Client: An exposed phenylalanine on a helix of ClpS, the ATP-dependent Clp protease adaptor protein, touches all three CDR loops of my nanobody in the model.

The target sequence is: MSTLEQVQEEVLVEEAVGINNEIVLYNDDVNTFDHVIETLVRVCDHTWEQAEQCAILVHYKGKCTVKTGELPKLKPQCSALLEAGLSAEII

The starting nanobody, numbered sequentially rather than by an antibody scheme, is: QVQLQESGGGLVQAGGSLRLSCAASGRTSYLYAMGWYRQAPGKEREFVATIFGSGGTYYADSVKGRFTISRDNAKNTVYLQMNSLKPEDTAVYYCAAADLSRLGIGPGADGFDYWGQGTQVTVSS

The two are predicted to dock like this:
């Protein structure tokens, strides 16, 4: 049960709940506005202005929701954000 | 090498208005964000307002609704219109600037690489 509740059981959660999930981006001490904006445009299909607004919110408020949707779409997007060195998670 | 020169400070009565200017010179083509910070005697420098590359703005809660930041790109100049001034607005106001590739996403106070020497604003009660 507890082992099965790990990342490997994402399909079960999707079927049981049908939740519209969010990717949240957090601030960090490494990345620049340039990198964050470019990554959001490329990965999350933001316009440059949307990505800038998200970067501003991350900088001043500590976090910003950058995408909403279903887990199958959000998983690869969140993985790409993490691979780019950003601090992101699906909630 | 960017130099920032503030102007427009002075003495004003509470409820009054001032407009600060910050002219940037030197290698300005890479500047992305410009903003204002202030420091009262014995206190830490605090954020006031920033204007970003596409014109987006962000304000400290203590000045929101009273202060307006704007930019004239042709002159590489940023303005801070300060209305409804209060004695607690008394401080040295510093202009700051950063290029896009150097401005950090983190909460650190020093996201800006370039700073002016400051202009005094004194609001009498």
């Amino acid at each position: 049960m507890s082992t099965l509740e790990q990342v490997q059981e994402e399909v079960l959660v999707e079927e049981a709940v049908g939740i519209n999930n969010e990717i949240v981006l957090y601030n960090d001490d490494v990345n620049t506005f340039d990198h964050v904006i470019e990554t959001l445009v490329r990965v999350c299909d933001h316009t440059w202005e949307q990505a800038e607004q998200c970067a501003i919110l991350v900088h001043y408020k500590g976090k910003c929701t950058v995408k909403t949707g279903e887990l199958p779409k959000l998983k690869p997007q969140c993985s790409a954000l993490l691979e780019a060195g950003l601090s992101a998670e699906i909630i | 090498q960017v130099q920032l020169q503030e102007s427009g400070g002075g003495l004003v009565q509470a409820g009054g208005s001032l407009r600060l200017s910050c002219a940037a010179s030197g290698r300005t083509s890479y500047l992305y964000a410009m903003g204002w910070y202030r420091q009262a005697p014995g206190k830490e420098r605090e954020f006031v307002a920033t204007i970003f590359g596409s014109g987006g703005t962000y304000y400290a809660d203590s000045v929101k609704g009273r202060f307006t930041i704007s930019r004239d790109n042709a002159k590489n100049t940023v303005y801070l219109q300060m209305n409804s001034l209060k004695p607690e607005d008394t401080a040295v106001y510093y202009c700051a600037a950063a290029d896009l590739s150097r401005l950090g996403i983190g909460p650190g106070a020093d996201g800006f690489d370039y700073w002016g020497q400051g202009t005094q604003v004194t609001v009498s009660s």

Consultant: That is target F33. Binder Y32, F52, L100, L103 and I105 surround it, while binder F47, T50 and Y58 meet target Y60. Every structure and binding verdict here comes from computation, not experiment. Each variant is compared with the incumbent, the best design so far.

Client: Binder G104, in CDR3, only grazes target N31, T32, F33 and H59. What does G104F do?

Consultant: It is a predicted loss, with no reliable placement on the target. The loop may need glycine's small size or backbone freedom here.

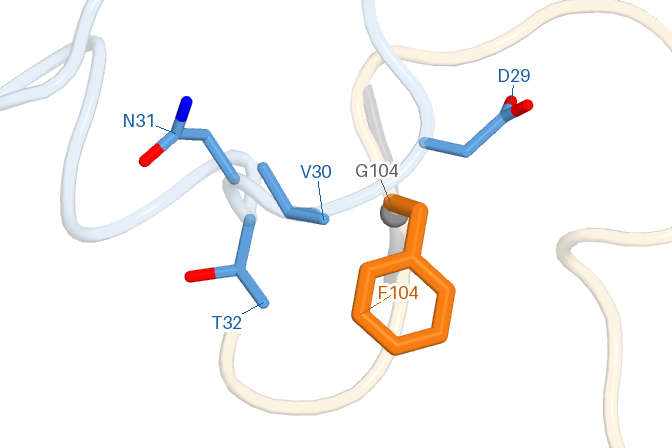
G104F beside target D29, V30, N31 and T32, with the old side chain gray, the new one orange and target residues blue. These views use one predicted model apiece and draw its polar contacts as dashes; the discussion ignores those that don't recur across predictions.

Client: Binder Y58 lies against target I56 and Y60, and binder L100 against target F33 and D34, with a backbone hydrogen bond to the latter. What about Y58E with L100D?

Consultant: Computed binding goes down sharply, and the pose is uncertain. Acids probably suit these largely hydrophobic contacts poorly, especially beside target D34, but the two effects cannot be separated.

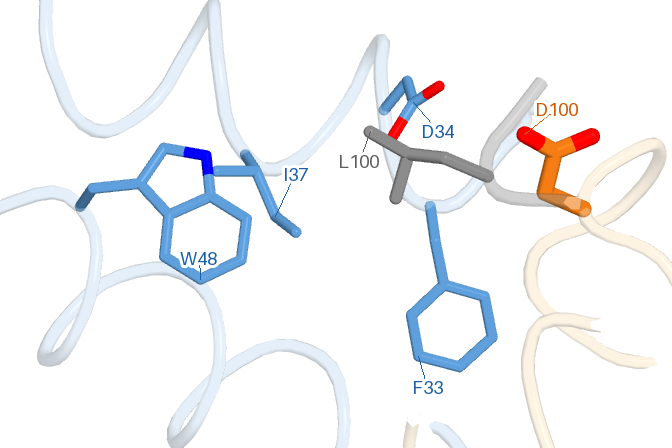
L100D with target F33, D34, I37 and W48.

Client: Binder F52, in CDR2, nestles among target F33, I56 and Y60. Suppose F52W is paired with Y58K?

Consultant: That variant is expected to be a much weaker binder, and no dependable complex emerges. Tryptophan may crowd the space, or lysine may be a poor substitute for tyrosine's flat ring.

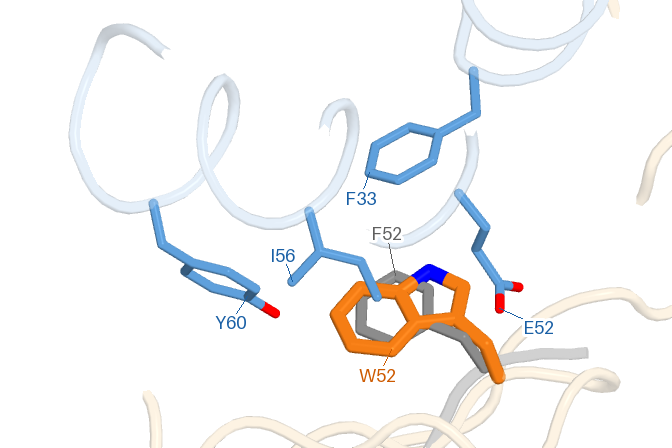
F52W, overlaid on the earlier pose, with target F33, E52, I56 and Y60.

Client: In CDR1, binder Y32 touches target F33, W48 and E52, and hydrogen-bonds to that glutamate. How does Y32F fare?

Consultant: It comes out far behind in the prediction, without a settled pose. Only a hydroxyl is removed, which suggests that the polar link to target E52 matters.

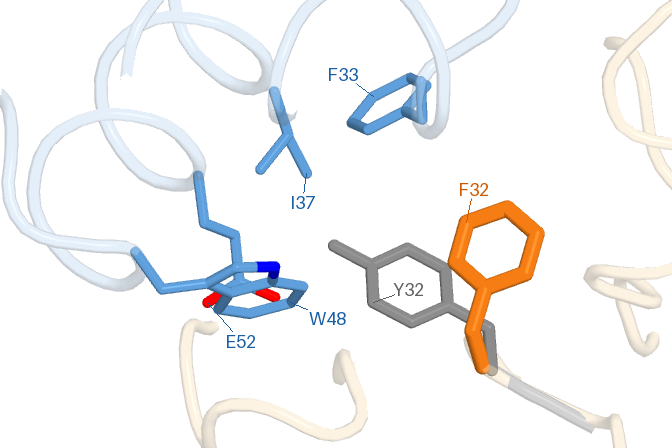
Y32F, overlaid on the earlier pose, with target F33, I37, W48 and E52.

Client: Binder P107 just brushes target N27, D29 and H59. What happens with P107G?

Consultant: The predicted loss is large, and the binder's position becomes unclear. Such light contacts do not explain it. Proline restricts the backbone, so it may hold CDR3 in a shape that glycine lets slip.

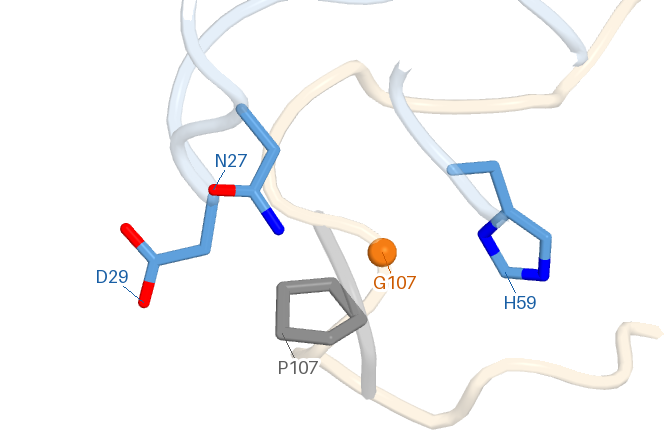
P107G near target N27, D29 and H59.

Client: And P107G together with D110R, at a binder position with no lasting target contact?

Consultant: Computed binding again falls steeply, with no trustworthy pose. P107G does that alone, so all we learn about D110R is that it does not compensate.

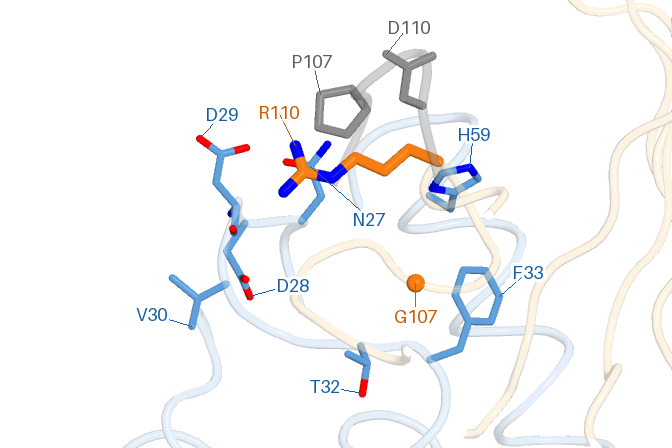
P107G and D110R, overlaid on the earlier pose, with target residues including N27, D28, D29 and H59.

Client: Binder I105 sits among target D28, N31, F33, V36, A55 and V58, its backbone hydrogen-bonded to target N31 and H59. What of I105S with Y58D?

Consultant: The pair is predicted to destabilize the complex severely, leaving no clear arrangement. Serine probably underfills a largely hydrophobic pocket, while aspartate removes the ring beside target I56 and Y60. Either could be responsible.

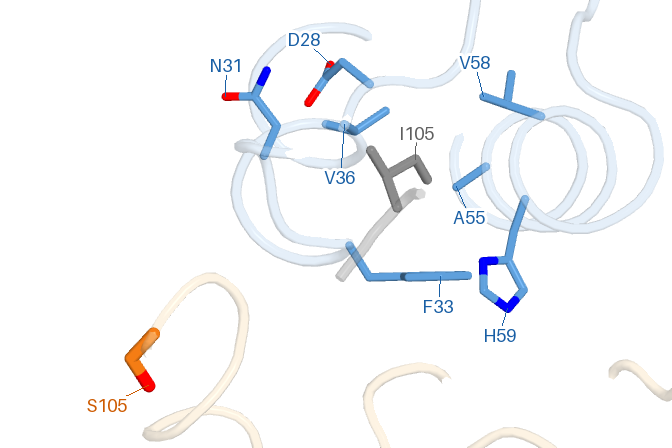
I105S, overlaid on the earlier pose, with target D28, N31, F33, V36, A55, V58 and H59.

Client: Binder G53, in CDR2, makes a backbone hydrogen bond to target E52. How does G53R compare?

Consultant: It comes out ahead in the prediction and becomes the incumbent. The arginine holds no steady target contact, so the contacts do not explain the gain. Longer-range attraction to this acidic target is one possibility.

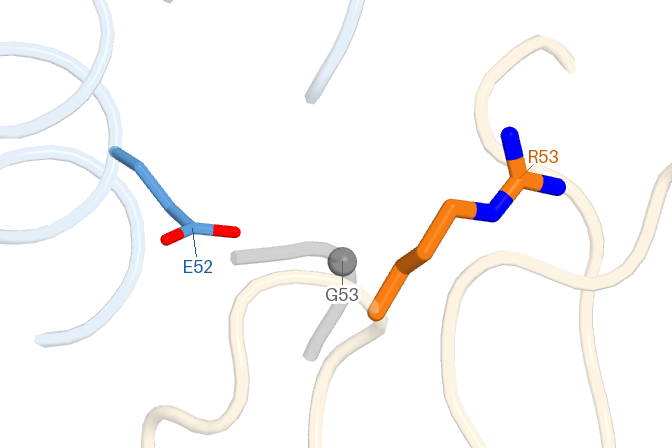
G53R with target E52.

Client: Binder G106 bonds through its backbone to target D28 and H59. With R53 carried forward, what about G106L plus F52W, at the ring beside target F33, I56 and Y60?

Consultant: This is expected to be a far weaker binder, and it finds no convincing pose. Leucine could distort the closely fitted CDR3 backbone, or tryptophan could be too bulky. Neither change is isolated.

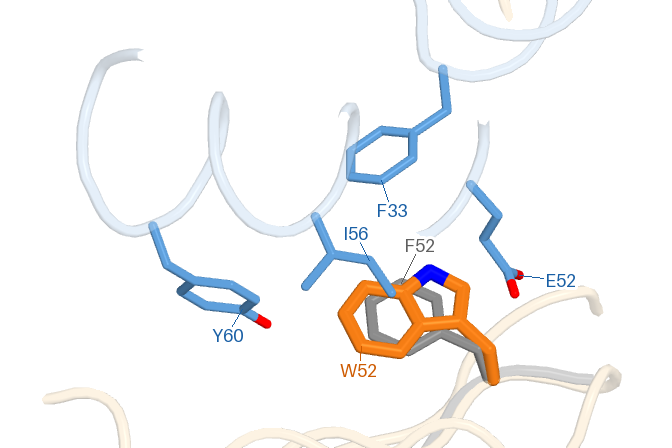
F52W, overlaid on the earlier pose, among target F33, E52, I56 and Y60.

Client: Back at the pocket lined by target F33, V36, A55 and V58, what does binder I105N do alone?

Consultant: It brings a large predicted loss and an unresolved pose. Asparagine is near isoleucine in size but polar, and burying an amide without hydrogen-bond partners is probably costly.

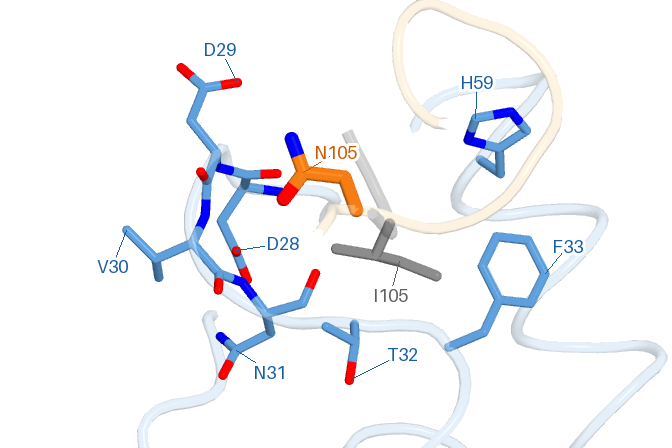
I105N, overlaid on the earlier pose, with target residues including D28, N31, F33 and H59.

Client: In the incumbent, binder L100 rests on target F33 and D34. What about L100R?

Consultant: Computed binding drops a long way. Yet the arginine touches target F33, D34 and W48, and forms both a salt bridge and a backbone hydrogen bond with D34. Binder Y58 also reaches target K61. These contacts do not account for the loss; perhaps stripping water from a long, charged side chain and pinning it down costs more than they repay.

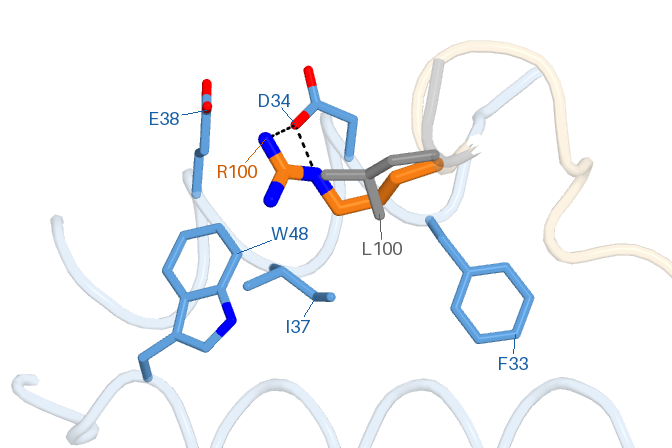
L100R with target F33, D34, I37, E38 and W48.

Client: And L100K, replacing the same leucine?

Consultant: It comes out behind in the prediction, though less so than arginine. Lysine forms a salt bridge with target D34 but gives up the contact with target F33. Pairing charges here is apparently not enough.

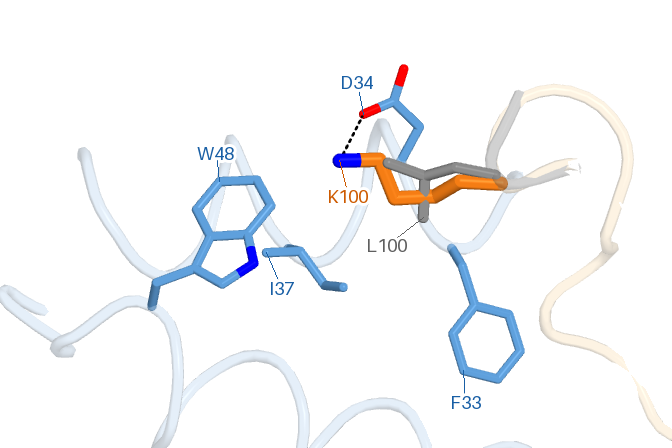
L100K with target F33, D34, I37 and W48.

Client: Neither binder L31 in CDR1 nor A109 in CDR3 touches the target consistently. What follows from L31I with A109E?

Consultant: A large predicted loss, with no well-defined complex. Direct contacts offer no explanation. The glutamate might be repelled by target D28 and D29, or the isoleucine might reshape CDR1.

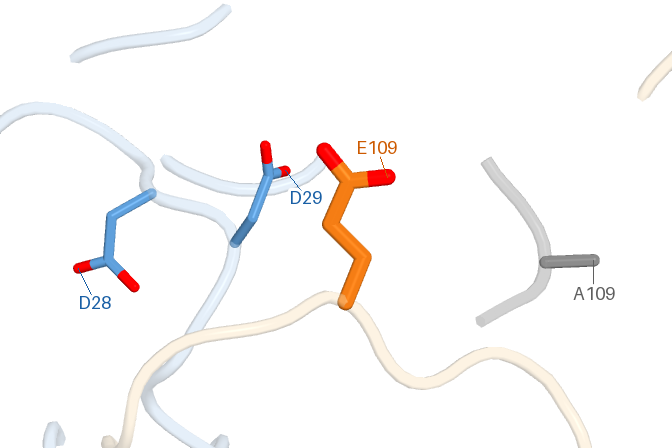
A109E, overlaid on the earlier pose, with target D28 and D29.

Client: What if binder I105, in its pocket beside target F33 and V36, takes the change I105A?

Consultant: That is predicted to destabilize the complex greatly, and the placement is unreliable. Alanine is nonpolar but short. Taken with asparagine, it suggests that the pocket needs both hydrophobic character and enough bulk to fill it.

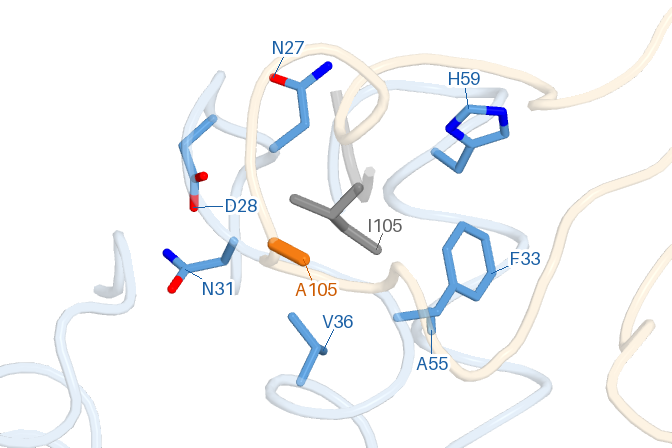
I105A, overlaid on the earlier pose, with target N27, D28, N31, F33, V36, A55 and H59.

Client: Binder S54, in CDR2, hydrogen-bonds to target E52. What does S54Y give?

Consultant: It is expected to be a stronger binder, so Y54 joins R53 in the incumbent. The tyrosine lies against target W48, E49 and E52, while its backbone bonds to E52. That glutamate also gains backbone bonds from binder R53 and G55 and contact with binder F52. Meanwhile, binder Y32 stops packing against it, and binder G104 loses a backbone bond to target H59. The ring probably covers surface that serine cannot reach and helps seat CDR2 around the carboxylate.

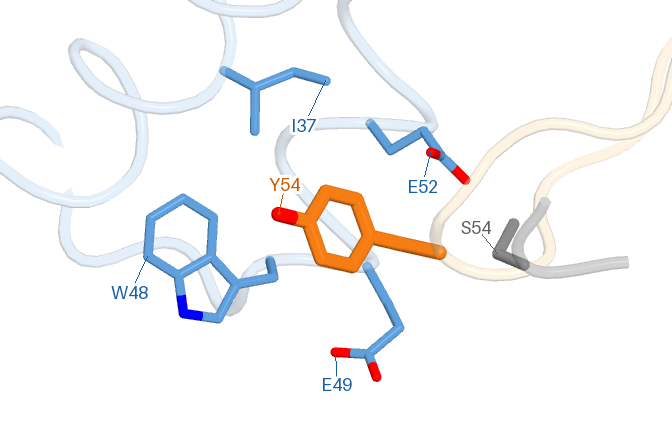
S54Y with target I37, W48, E49 and E52.

Client: Binder Y30, in CDR1, has no persistent target contact. How about Y30S?

Consultant: Computed binding is essentially unchanged, and the incumbent stays. Serine makes no steady contact either, although binder G104 regains its backbone bond to target H59. This side chain seems to lie outside the interface.

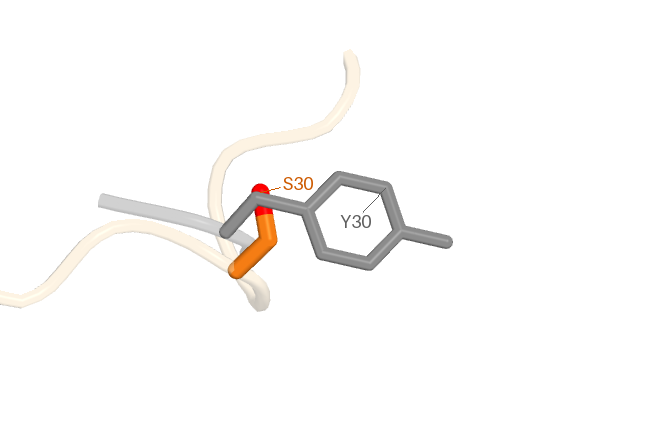
Y30S, with no target residue close enough to draw.

Client: Binder Y32 now touches target F33 and I37 and hydrogen-bonds to target E52, while binder L100 rests on target D34. What about Y32R with L100H?

Consultant: The pair is a predicted gain, and both changes are kept. Binder R32 stays against target F33 and forms salt bridges with target D34 and E52. Binder H100 touches target D34 and hydrogen-bonds to it. Arginine plausibly preserves the polar link that phenylalanine lacks at position 32, and histidine may suit position 100 better than long, fully charged side chains do. Neither appears alone, so the credit belongs to the pair.

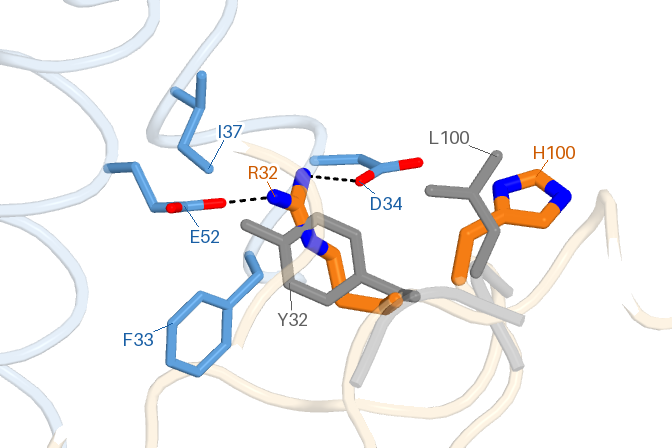
Y32R and L100H with target F33, D34, I37 and E52.

Client: Which design is best overall?

Consultant: The one carrying Y32R, G53R, S54Y and L100H. It comes out far ahead of the start in the prediction, with a confidently modelled interface.

Its sequence is: QVQLQESGGGLVQAGGSLRLSCAASGRTSYLRAMGWYRQAPGKEREFVATIFRYGGTYYADSVKGRFTISRDNAKNTVYLQMNSLKPEDTAVYYCAAADHSRLGIGPGADGFDYWGQGTQVTVSS

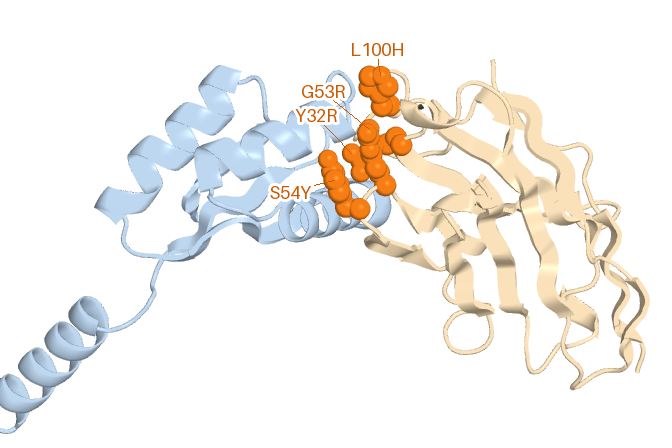
The final complex, with the target pale blue, the binder pale orange and the side chains that differ from the start as orange spheres.

Client: What does this target want from a binder?

Consultant: The predictions favor a bulky hydrophobic side chain, here isoleucine, at binder position 105, filling the pocket of target F33, V36, A55 and V58. Around it, binder L103, I105 and G106 supply backbone hydrogen bonds, and G104 and P107 seem to support the loop's shape. The best design also keeps binder F52 and Y58 against target I56 and Y60, with framework F47 and T50 meeting the same tyrosine, though the evidence for 52 and 58 comes only from paired changes.

For target D34 and E52, the predictions favor well-placed donors and positive charge: binder R32 together with H100, and the CDR2 backbone from 53 to 56. They also favor an aromatic ring at binder 54, beside target W48, and arginine at 53 for less clear reasons. They argue against a small or polar residue at binder 105, phenylalanine at 32 or 104, glycine at 107, and arginine or lysine at 100 despite their salt bridges. Every variant that adds an acid also falls far behind in the prediction, although always alongside another change.